Side-chain recognition between an antibody Fv and a DNA-binding protein

The target was a DNA-binding protein from Enterobacteriaceae, or possibly one domain of it.

Target sequence (residues written without a prefix): MLRQSDINQAFRESILRNSKGYQYLHTRDFVSSLVCRGIHLSYSEANRWIERYQSCFADKTPDHTENRLWILRNMGRVM

Starting Fv (heavy chain H: and light chain L:, each numbered sequentially): VH: QITLKESGPTLVKPTQTLTLTCTFSGFSSRNQVIQGSWIRQPPGKALEWLASINRDDDKYNNPSLKSRLTVTKDTSKNQVVLTMTNMDPVDTATYYCARVAITLSDKPLLDIWGQGTLVTVSS VL: DIQMTQSPSSLSTSVGDRVTITCRASQDISKFLAWYQQKPGKAPKLLIYAADRLDSGVASRFSGSGSGTDFTFTISSLQPEDVATYFCQQYNNDLLTFGQGTKLEIK

Structure prediction before any mutation:
């Protein structure tokens, strides 16, 4: 049975930081973390979940692929 | 990455009991879900599902094999174990374990398979 | 239990050809059908789940369609590495059942 806490944990584990401290992830990273937890979501399902439950991350994907680039919003900083 | 590996005897005699162990590895987190299934394939023939066990310890057996099958798991060892009684030469097959994925639909998708182990049943 | 009938049982065709394999369930399985590829001596590999969704990393030439009882698997343009046996499998309930397989060869 799918538990929301397992998905949330997989999402948190997939977040990376760049050298400037921005938090980001690609959809591939999230799906890989889900697989390690036994959860099977497609890229589109994973992206839909991020859109619904992680509104603080913005889609900054440059090429419209389903392997999206998600970057944590910062209201006082460059996006 | 998650991998599954089957282990156990490769040769058994008729009437003996087969015990196979599937070991899950490659976990990067502390909260591992262990849900598994056993499938066999006689040489050159179709896949036949044998048994499954989920995270809540619910167990499902192929009704055509009746009480010959027992599936258990040991979450502390990341293992799923199949026991199959009264082996016969017709049971000669490659035995696979596979992970039963957690999906949005709550349907038991087999998403990752082990490499398989050939078990020969002969005198 | 739910019986899965797959056709054809074998198929020989040319590189670049469109390949179509069908699978029929003995009762309504909604969209809970998977397609697997199995190369000789190897374990099955999941290609398609939920009838029409590609698994991660699977080439876009593979596709699936259908719901209820009638399902179709398609390779849009056959490649040499696609020589394998293909299986459908229902997972609508916990008593899993497989089609008998389709052996795909190149002429």
């Amino acid at each position: 049975m799918l538990r929301q806490s397992d998905i949330n944990q997989a999402f948190r584990e997939s977040i990376l930081r760049n050298s400037k401290g921005y938090q980001y992830l690609h959809t591939r990273d999230f799906v890989s973390s889900l697989v390690c937890r036994g959860i099977h979501l497609s890229y589109s399902e994973a992206n839909r979940w991020i859109e619904r439950y992680q509104s603080c991350f913005a889609d900054k994907t440059p090429d419209h692929t389903e392997n999206r680039l998600w970057i944590l919003r910062n209201m006082g900083r460059v996006m | 990455q998650i991998t599954l590996k089957e282990s156990g005897p490769t040769l058994v005699k008729p009437t003996q009991t087969l015990t196979l162990t599937c070991t899950f590895s490659g976990f990067s987190s502390r909260n591992q879900v262990i849900q598994g299934s056993w499938i066999r394939q006689p040489p050159g023939k179709a896949l036949e599902w044998l048994a499954s066990i989920n995270r809540d310890d619910d167990k499902y057996n192929n009704p055509s094999l009746k009480s010959r099958l027992t599936v258990t798991k040991d979450t502390s060892k990341n293992q799923v174990v199949l026991t199959m009684t009264n082996m016969d030469p017709v049971d000669t097959a490659t035995y696979y374990c596979a992970r039963v994925a957690i999906t949005l639909s709550d349907k038991p998708l087999l998403d990752i398979w082990g490499q398989g182990t050939l078990v020969t049943v002969s005198s | 239990d739910i019986q899965m009938t797959q056709s054809p049982s074998s198929l020989s065709t040319s590189v670049g050809d469109r390949v179509t394999i069908t699978c029929r369930a003995s009762q309504d399985i909604s969209k809970f059908l998977a397609w697997y590829q199995q190369k000789p001596g190897k374990a099955p590999k999941l290609l398609i789940y939920a009838a029409d969704r590609l698994d991660s990393g699977v080439a876009s030439r593979f596709s699936g369609s259908g719901s209820g009882t009638d399902f179709t698997f398609t390779i849009s343009s056959l490649q040499p590495e696609d020589v394998a046996t293909y299986f459908c499998q229902q997972y609508n309930n916990d008593l899993l059942t497989f089609g008998q397989g389709t052996k795909l060869e190149i002429k």

Every structure and outcome below reflects a computed view of the interface, and none was measured in a laboratory.

The first candidate carried H:R55A, and its complex with the target was predicted to be less tight than that of the starting design, which remained the incumbent. In CDR-H2, H:R55 had formed a salt bridge with D6, hydrogen-bonded to the backbone of M1 and rested against R3 despite their like charges. The variant could not be placed reliably, but alanine offers neither charge nor side-chain hydrogen bonds, which probably accounted for the loss.

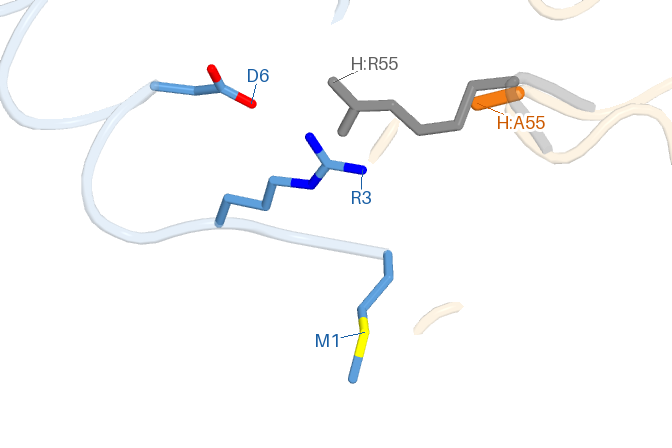
H:R55A laid onto the earlier pose, with the old side chain gray, the new one orange and target residues M1, R3 and D6 blue. Throughout, dashed lines are the polar contacts of just the one model drawn; only those that persist from model to model count as bonds in the text.

The paired CDR-H3 mutations H:R99G and H:L104R made the Fv a worse binder in the prediction. H:R99 had hydrogen-bonded to the backbone of V35 and lain against G38, while H:L104 had nestled among L2, L41 and E45. No dependable pose emerged. Removing a hydrogen-bond donor and putting a charge beside leucines could each have been costly, and this candidate did not separate them.

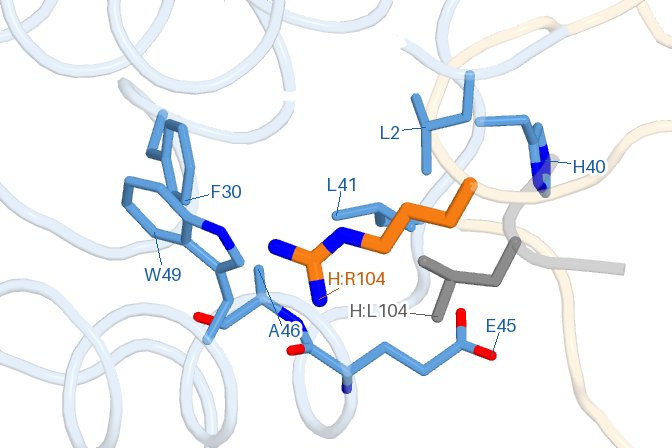
H:L104R overlaid on the earlier pose, among target residues including L2, H40, L41 and E45.

According to the structural model, H:V100I decreased binding. H:V100, also in CDR-H3, had made no persistent contact with the target, and the variant's placement was uncertain, so the contacts did not explain the result. The extra methyl group may have disturbed the shape of the loop.

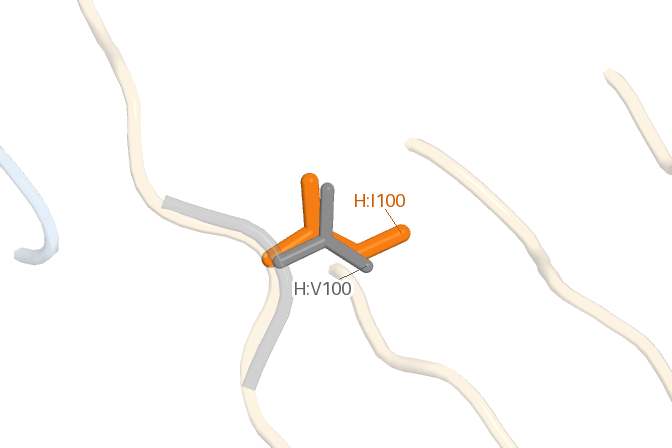
H:V100I, with no target residue near enough to be drawn.

Versus the incumbent, H:F27M was predicted to bind about equally well. Phenylalanine and methionine alike only grazed C36 from this CDR-H1 position, which suggested that either hydrophobic side chain would serve. The neighbouring H:S28 gained a main-chain hydrogen bond with C36 without evident benefit, and the mutation was not kept.

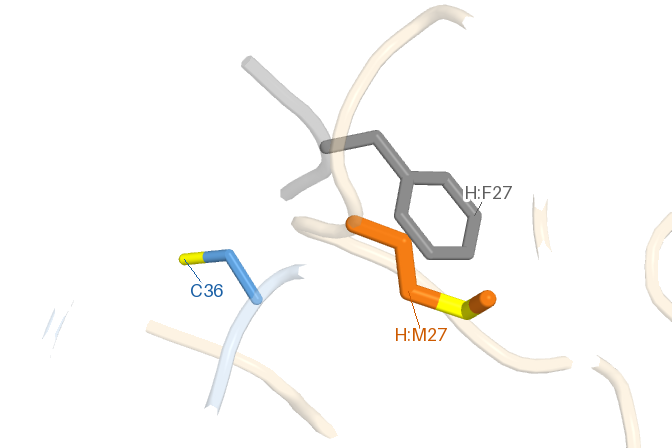
H:F27M beside target residue C36.

The H:R55Y variant showed poorer predicted binding. Where arginine had engaged M1, R3 and D6, the model found no convincing arrangement for tyrosine. Tyrosine is large and can donate a hydrogen bond, but it cannot form a salt bridge with D6, so bulk and polarity seemed insufficient here.

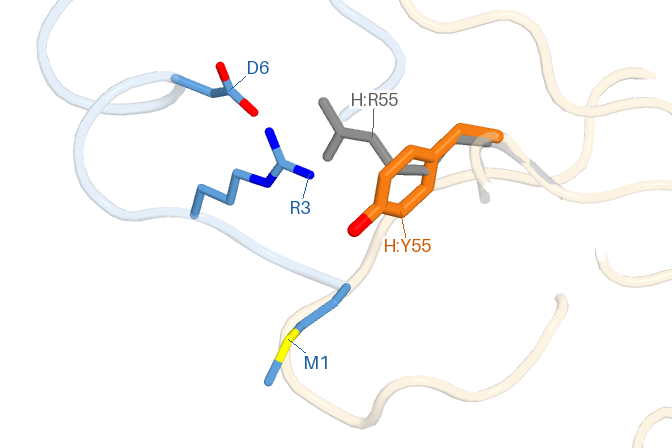
H:R55Y superimposed on the earlier pose, with target residues M1, R3 and D6.

With H:S29E in CDR-H1 and L:S56R in CDR-L2, the modelled complex was tighter than the incumbent's. H:S29 had brushed E13 and R37, whereas the glutamate held no steady contact. L:R56 retained the serine's light contacts with V31 and Y43 and extended them to S32 and V35. Elsewhere, L:Y49 lost its hydrogen bond to the S42 backbone and L:R53 its salt bridge with E45. These changes did not readily explain the gain, and neither mutation could be credited alone. Both were carried forward in the new incumbent.

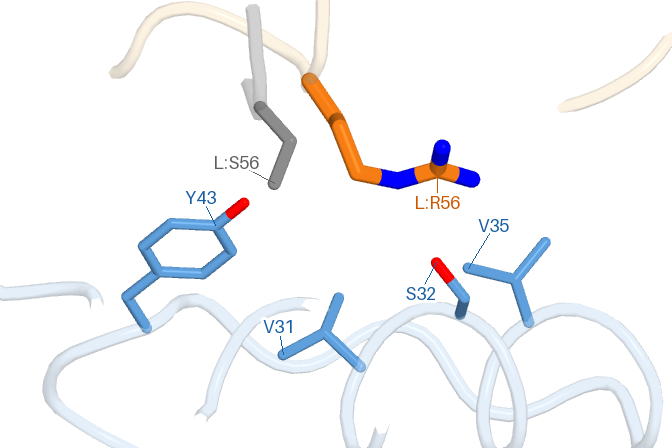
L:S56R with target residues V31, S32, V35 and Y43.

Made again on this background, H:R55Y left the Fv a far worse binder in the prediction. The arginine had still been paired with D6 and bonded to the M1 backbone, and the tyrosine variant again lacked a reliable pose. The mutations just adopted had apparently not relieved the dependence on this arginine.

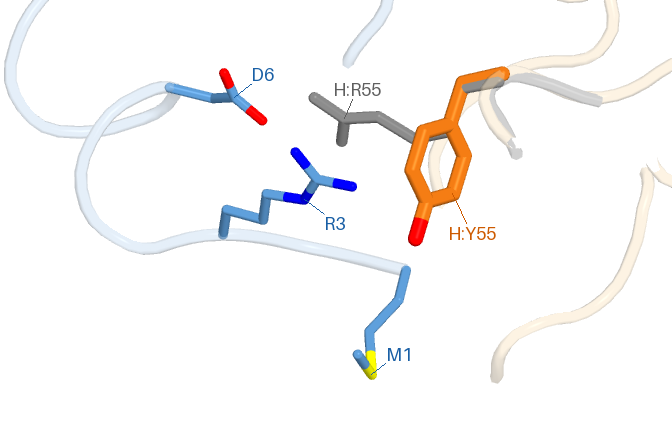
H:R55Y laid onto the earlier design's pose, near target residues M1, R3 and D6.

In the structural model, H:V33E sharply decreased binding. H:V33 of CDR-H1 had lightly touched D6 and R37, and the variant could not be positioned with confidence. Although glutamate might in principle pair with R37, it would also bring negative charge close to D6, the partner of H:R55. Repulsion and the longer side chain may both have counted against it.

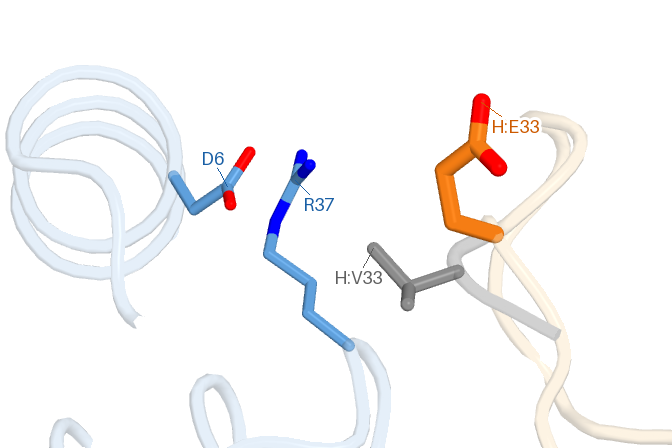
H:V33E with target residues D6 and R37.

Against the incumbent, H:V33Y was predicted to bind worse. The valine's glancing contacts with D6 and R37 gave way to an uncertain pose. Since tyrosine is neutral, charge could not be the whole difficulty at this position. Limited room would fit both substitutions, with the acid perhaps paying an additional penalty.

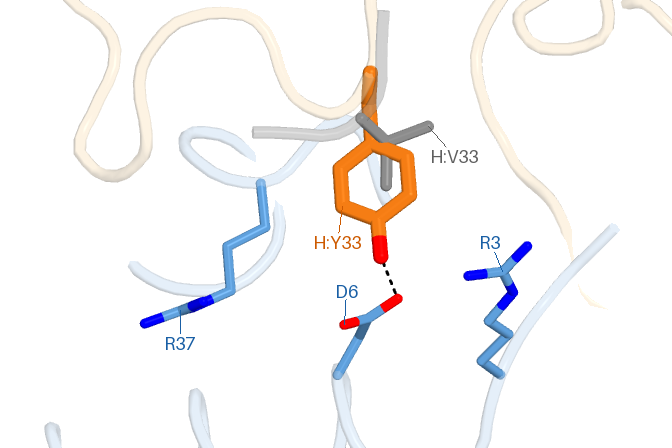
H:V33Y with target residues R3, D6 and R37.

The candidate combining L:R53T with the reversion L:R56S showed essentially unchanged predicted binding. In CDR-L2, L:R53 had skimmed S42 and S44, and threonine reached only S42; the restored serine kept only a faint contact with Y43. H:D111 gained a hydrogen bond to H40, while H:D56 lost a salt bridge with R3. The result hinted that H:S29E had mattered more in the earlier pair, although the present mutations could have offset each other. The incumbent stayed, with both arginines.

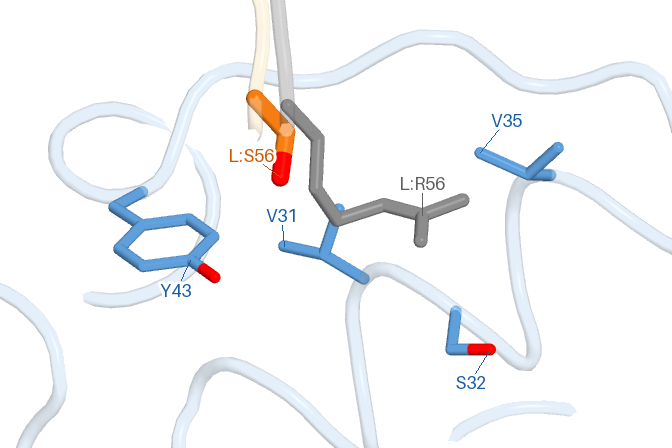
L:R56S with target residues V31, S32, V35 and Y43.

The complex formed with H:L104R alone was computed to be far less tight than the incumbent's. Leucine had fitted against L2, L41 and E45, whereas the arginine variant had no trustworthy placement. The nearby E45 might seem to invite a positive charge, but the target's leucines make this patch largely nonpolar. Stripping water from a guanidinium group there probably cost more than any ion pair could repay.

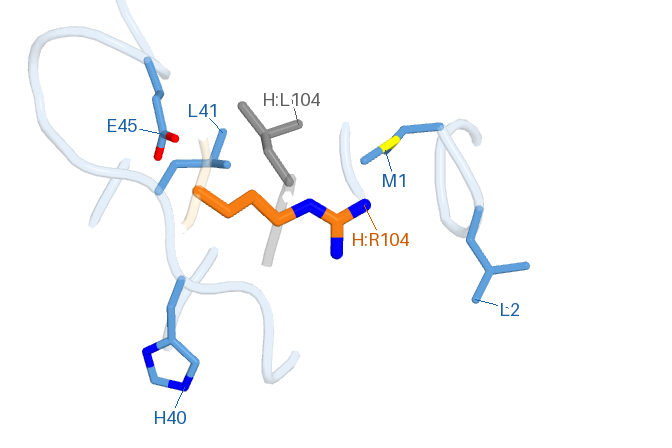
H:L104R among target residues M1, L2, H40, L41 and E45.

H:L109T made the Fv bind far worse in the model. This CDR-H3 leucine had lain against H40, a histidine also contacted by H:D111, L:Y49 and L:D55, and no clear binding mode was found after the substitution. Threonine is shorter and more polar, and it probably could not supply the same nonpolar cover for the imidazole ring.

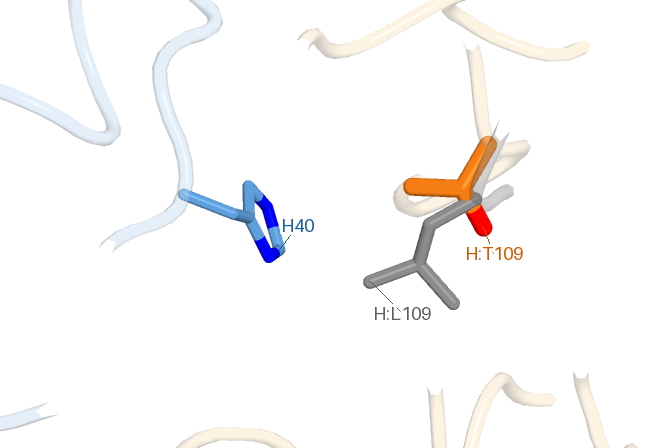
H:L109T beside target residue H40.

According to the prediction, H:R99K greatly decreased binding. Arginine had hydrogen-bonded to the V35 backbone and pressed against G38, while the lysine variant's pose remained unresolved. Because lysine preserves the positive charge, the important feature was probably the guanidinium group itself, with its longer reach, flat face and ability to donate hydrogen bonds to backbone carbonyls.

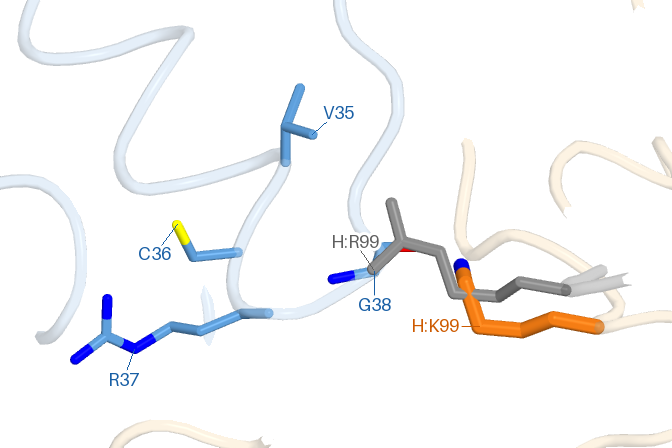
H:R99K with target residues V35, C36, R37 and G38.

Compared with the incumbent, H:D111E was expected to bind worse. Both acids sat against H40 from this CDR-H3 position, and L:R56 even gained closer contact with V31. The contacts therefore gave no clear reason for the decline, showing only that the longer acid found no new partner.

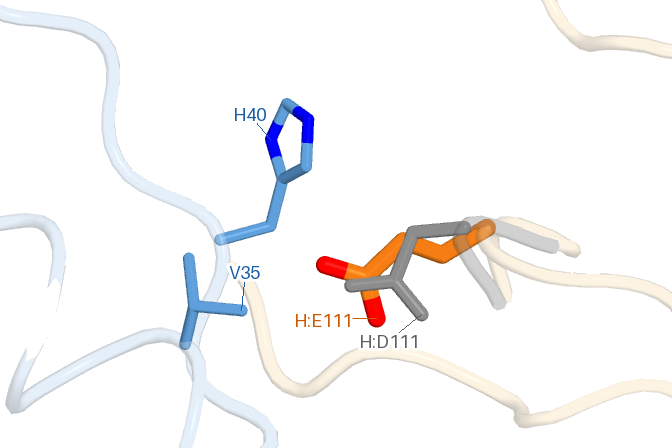
H:D111E with target residues V35 and H40.

The H:D111Y variant showed far better predicted binding and became the incumbent. Tyrosine kept the contact with H40 and also reached V35. Around it the interface shifted: H:I2 settled against V35, and H:E29 met S33 and hydrogen-bonded to it. In exchange, H:R55 lost its bond to the M1 backbone, H:R99 its packing with G38 and H:I102 its packing with I39. An aromatic ring spanning valine and histidine plausibly suited this surface better than either carboxylate had.

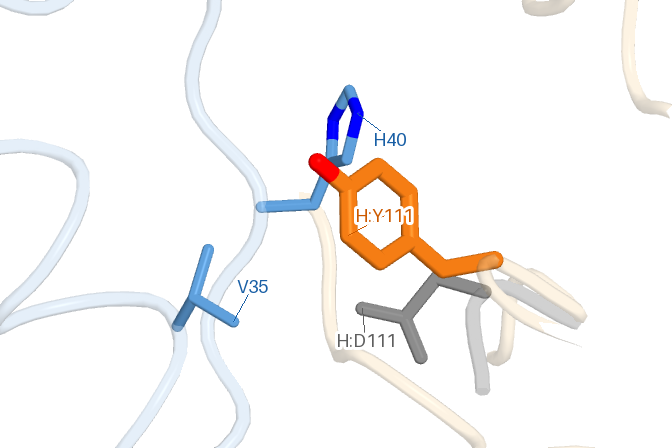
H:D111Y with target residues V35 and H40.

With H:R55F, the modelled complex was far less tight than the new incumbent's. The arginine had retained its salt bridge with D6, and the phenylalanine variant gave no credible pose. Since the hydrogen bond to M1 was already gone, the ion pair was the likeliest reason that alanine, tyrosine and phenylalanine had all fallen short.

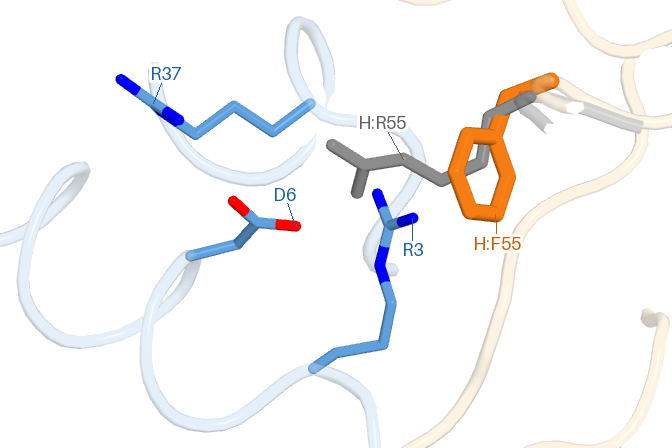
H:R55F with target residues R3, D6 and R37.

H:N31M made no appreciable difference to predicted binding. In CDR-H1, the asparagine's hydrogen bond to E13 was exchanged for methionine packing against R37. H:F27 lost its contact with C36, and H:E29 lost its hydrogen bond to S33 but also escaped the like charge of E13. Gains and losses may have roughly cancelled, and the incumbent kept its asparagine.

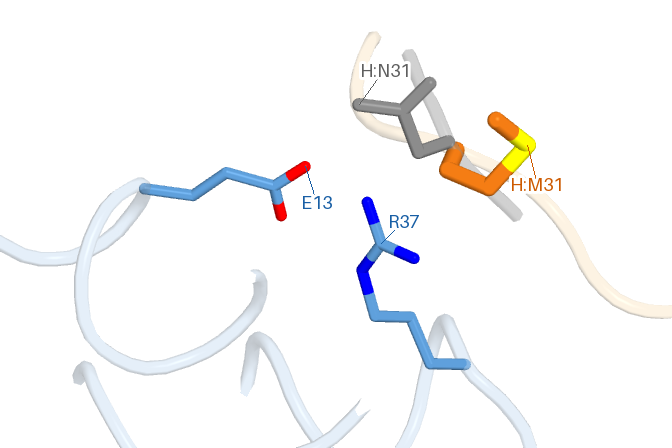
H:N31M with target residues E13 and R37.

Versus the incumbent, L:D55E was predicted to bind better, and it was adopted. Aspartate and glutamate both hydrogen-bonded to H40 from CDR-L2, so the contacts alone did not account for the improvement. The additional methylene may have let the carboxylate meet the histidine at a more comfortable distance or angle.

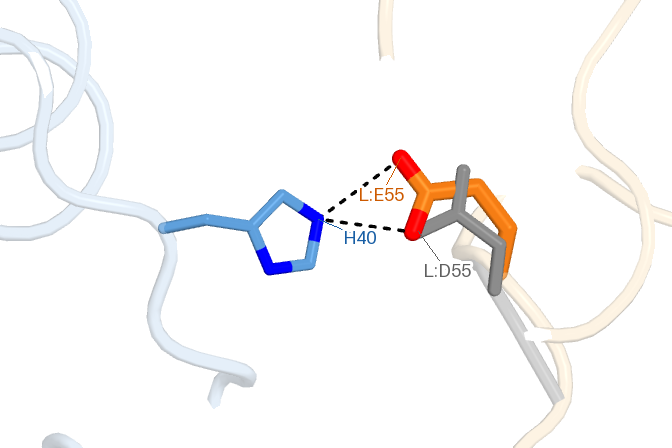
L:D55E beside target residue H40.

The best design overall thus carried H:S29E, H:D111Y, L:D55E and L:S56R. It was predicted to bind far better than the starting Fv, and its interface was modelled with confidence.

Final Fv: VH: QITLKESGPTLVKPTQTLTLTCTFSGFSERNQVIQGSWIRQPPGKALEWLASINRDDDKYNNPSLKSRLTVTKDTSKNQVVLTMTNMDPVDTATYYCARVAITLSDKPLLYIWGQGTLVTVSS VL: DIQMTQSPSSLSTSVGDRVTITCRASQDISKFLAWYQQKPGKAPKLLIYAADRLERGVASRFSGSGSGTDFTFTISSLQPEDVATYFCQQYNNDLLTFGQGTKLEIK

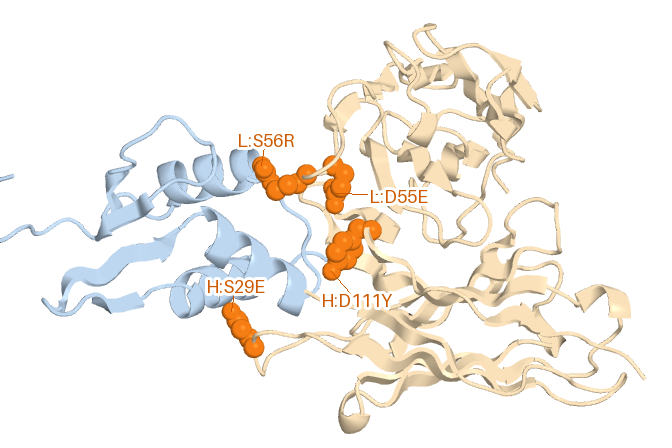
The whole final complex, with the target pale blue, the binder pale orange and the side chains that differ from the start as orange spheres.

Taken together, the predictions favored a binder that gripped the target from V35 to L41 and surrounded H40. Around that histidine they preferred an aromatic ring that also reached V35 (H:Y111), a nonpolar side chain (H:L109) and the longer acid as a hydrogen-bond partner (L:E55). H:R99 supplied a guanidinium group to the backbone of V35 and C36, H:L104 a hydrophobic side chain beside L41, and H:R55 a positive partner for D6. The final model also had L:Y49 against H40 and the main chain of H:I102 bonded to G38 and H40, although neither position was varied.

The predictions were more tolerant at H:F27 and H:N31, and at L:R53 and L:R56 when changed together. H:E29 ended up engaging S33 and R37, but its contribution was never isolated. The changes to avoid, on this evidence, were neutral replacements for H:R55, a positive charge in place of H:L104, a small polar residue in place of H:L109, and acidic or bulky replacements for H:V33. Within CDR-H3, even the conservative exchanges H:R99K, H:V100I and H:D111E lowered predicted binding, which suggested that this target asks for a particular side-chain shape as well as a chemical class.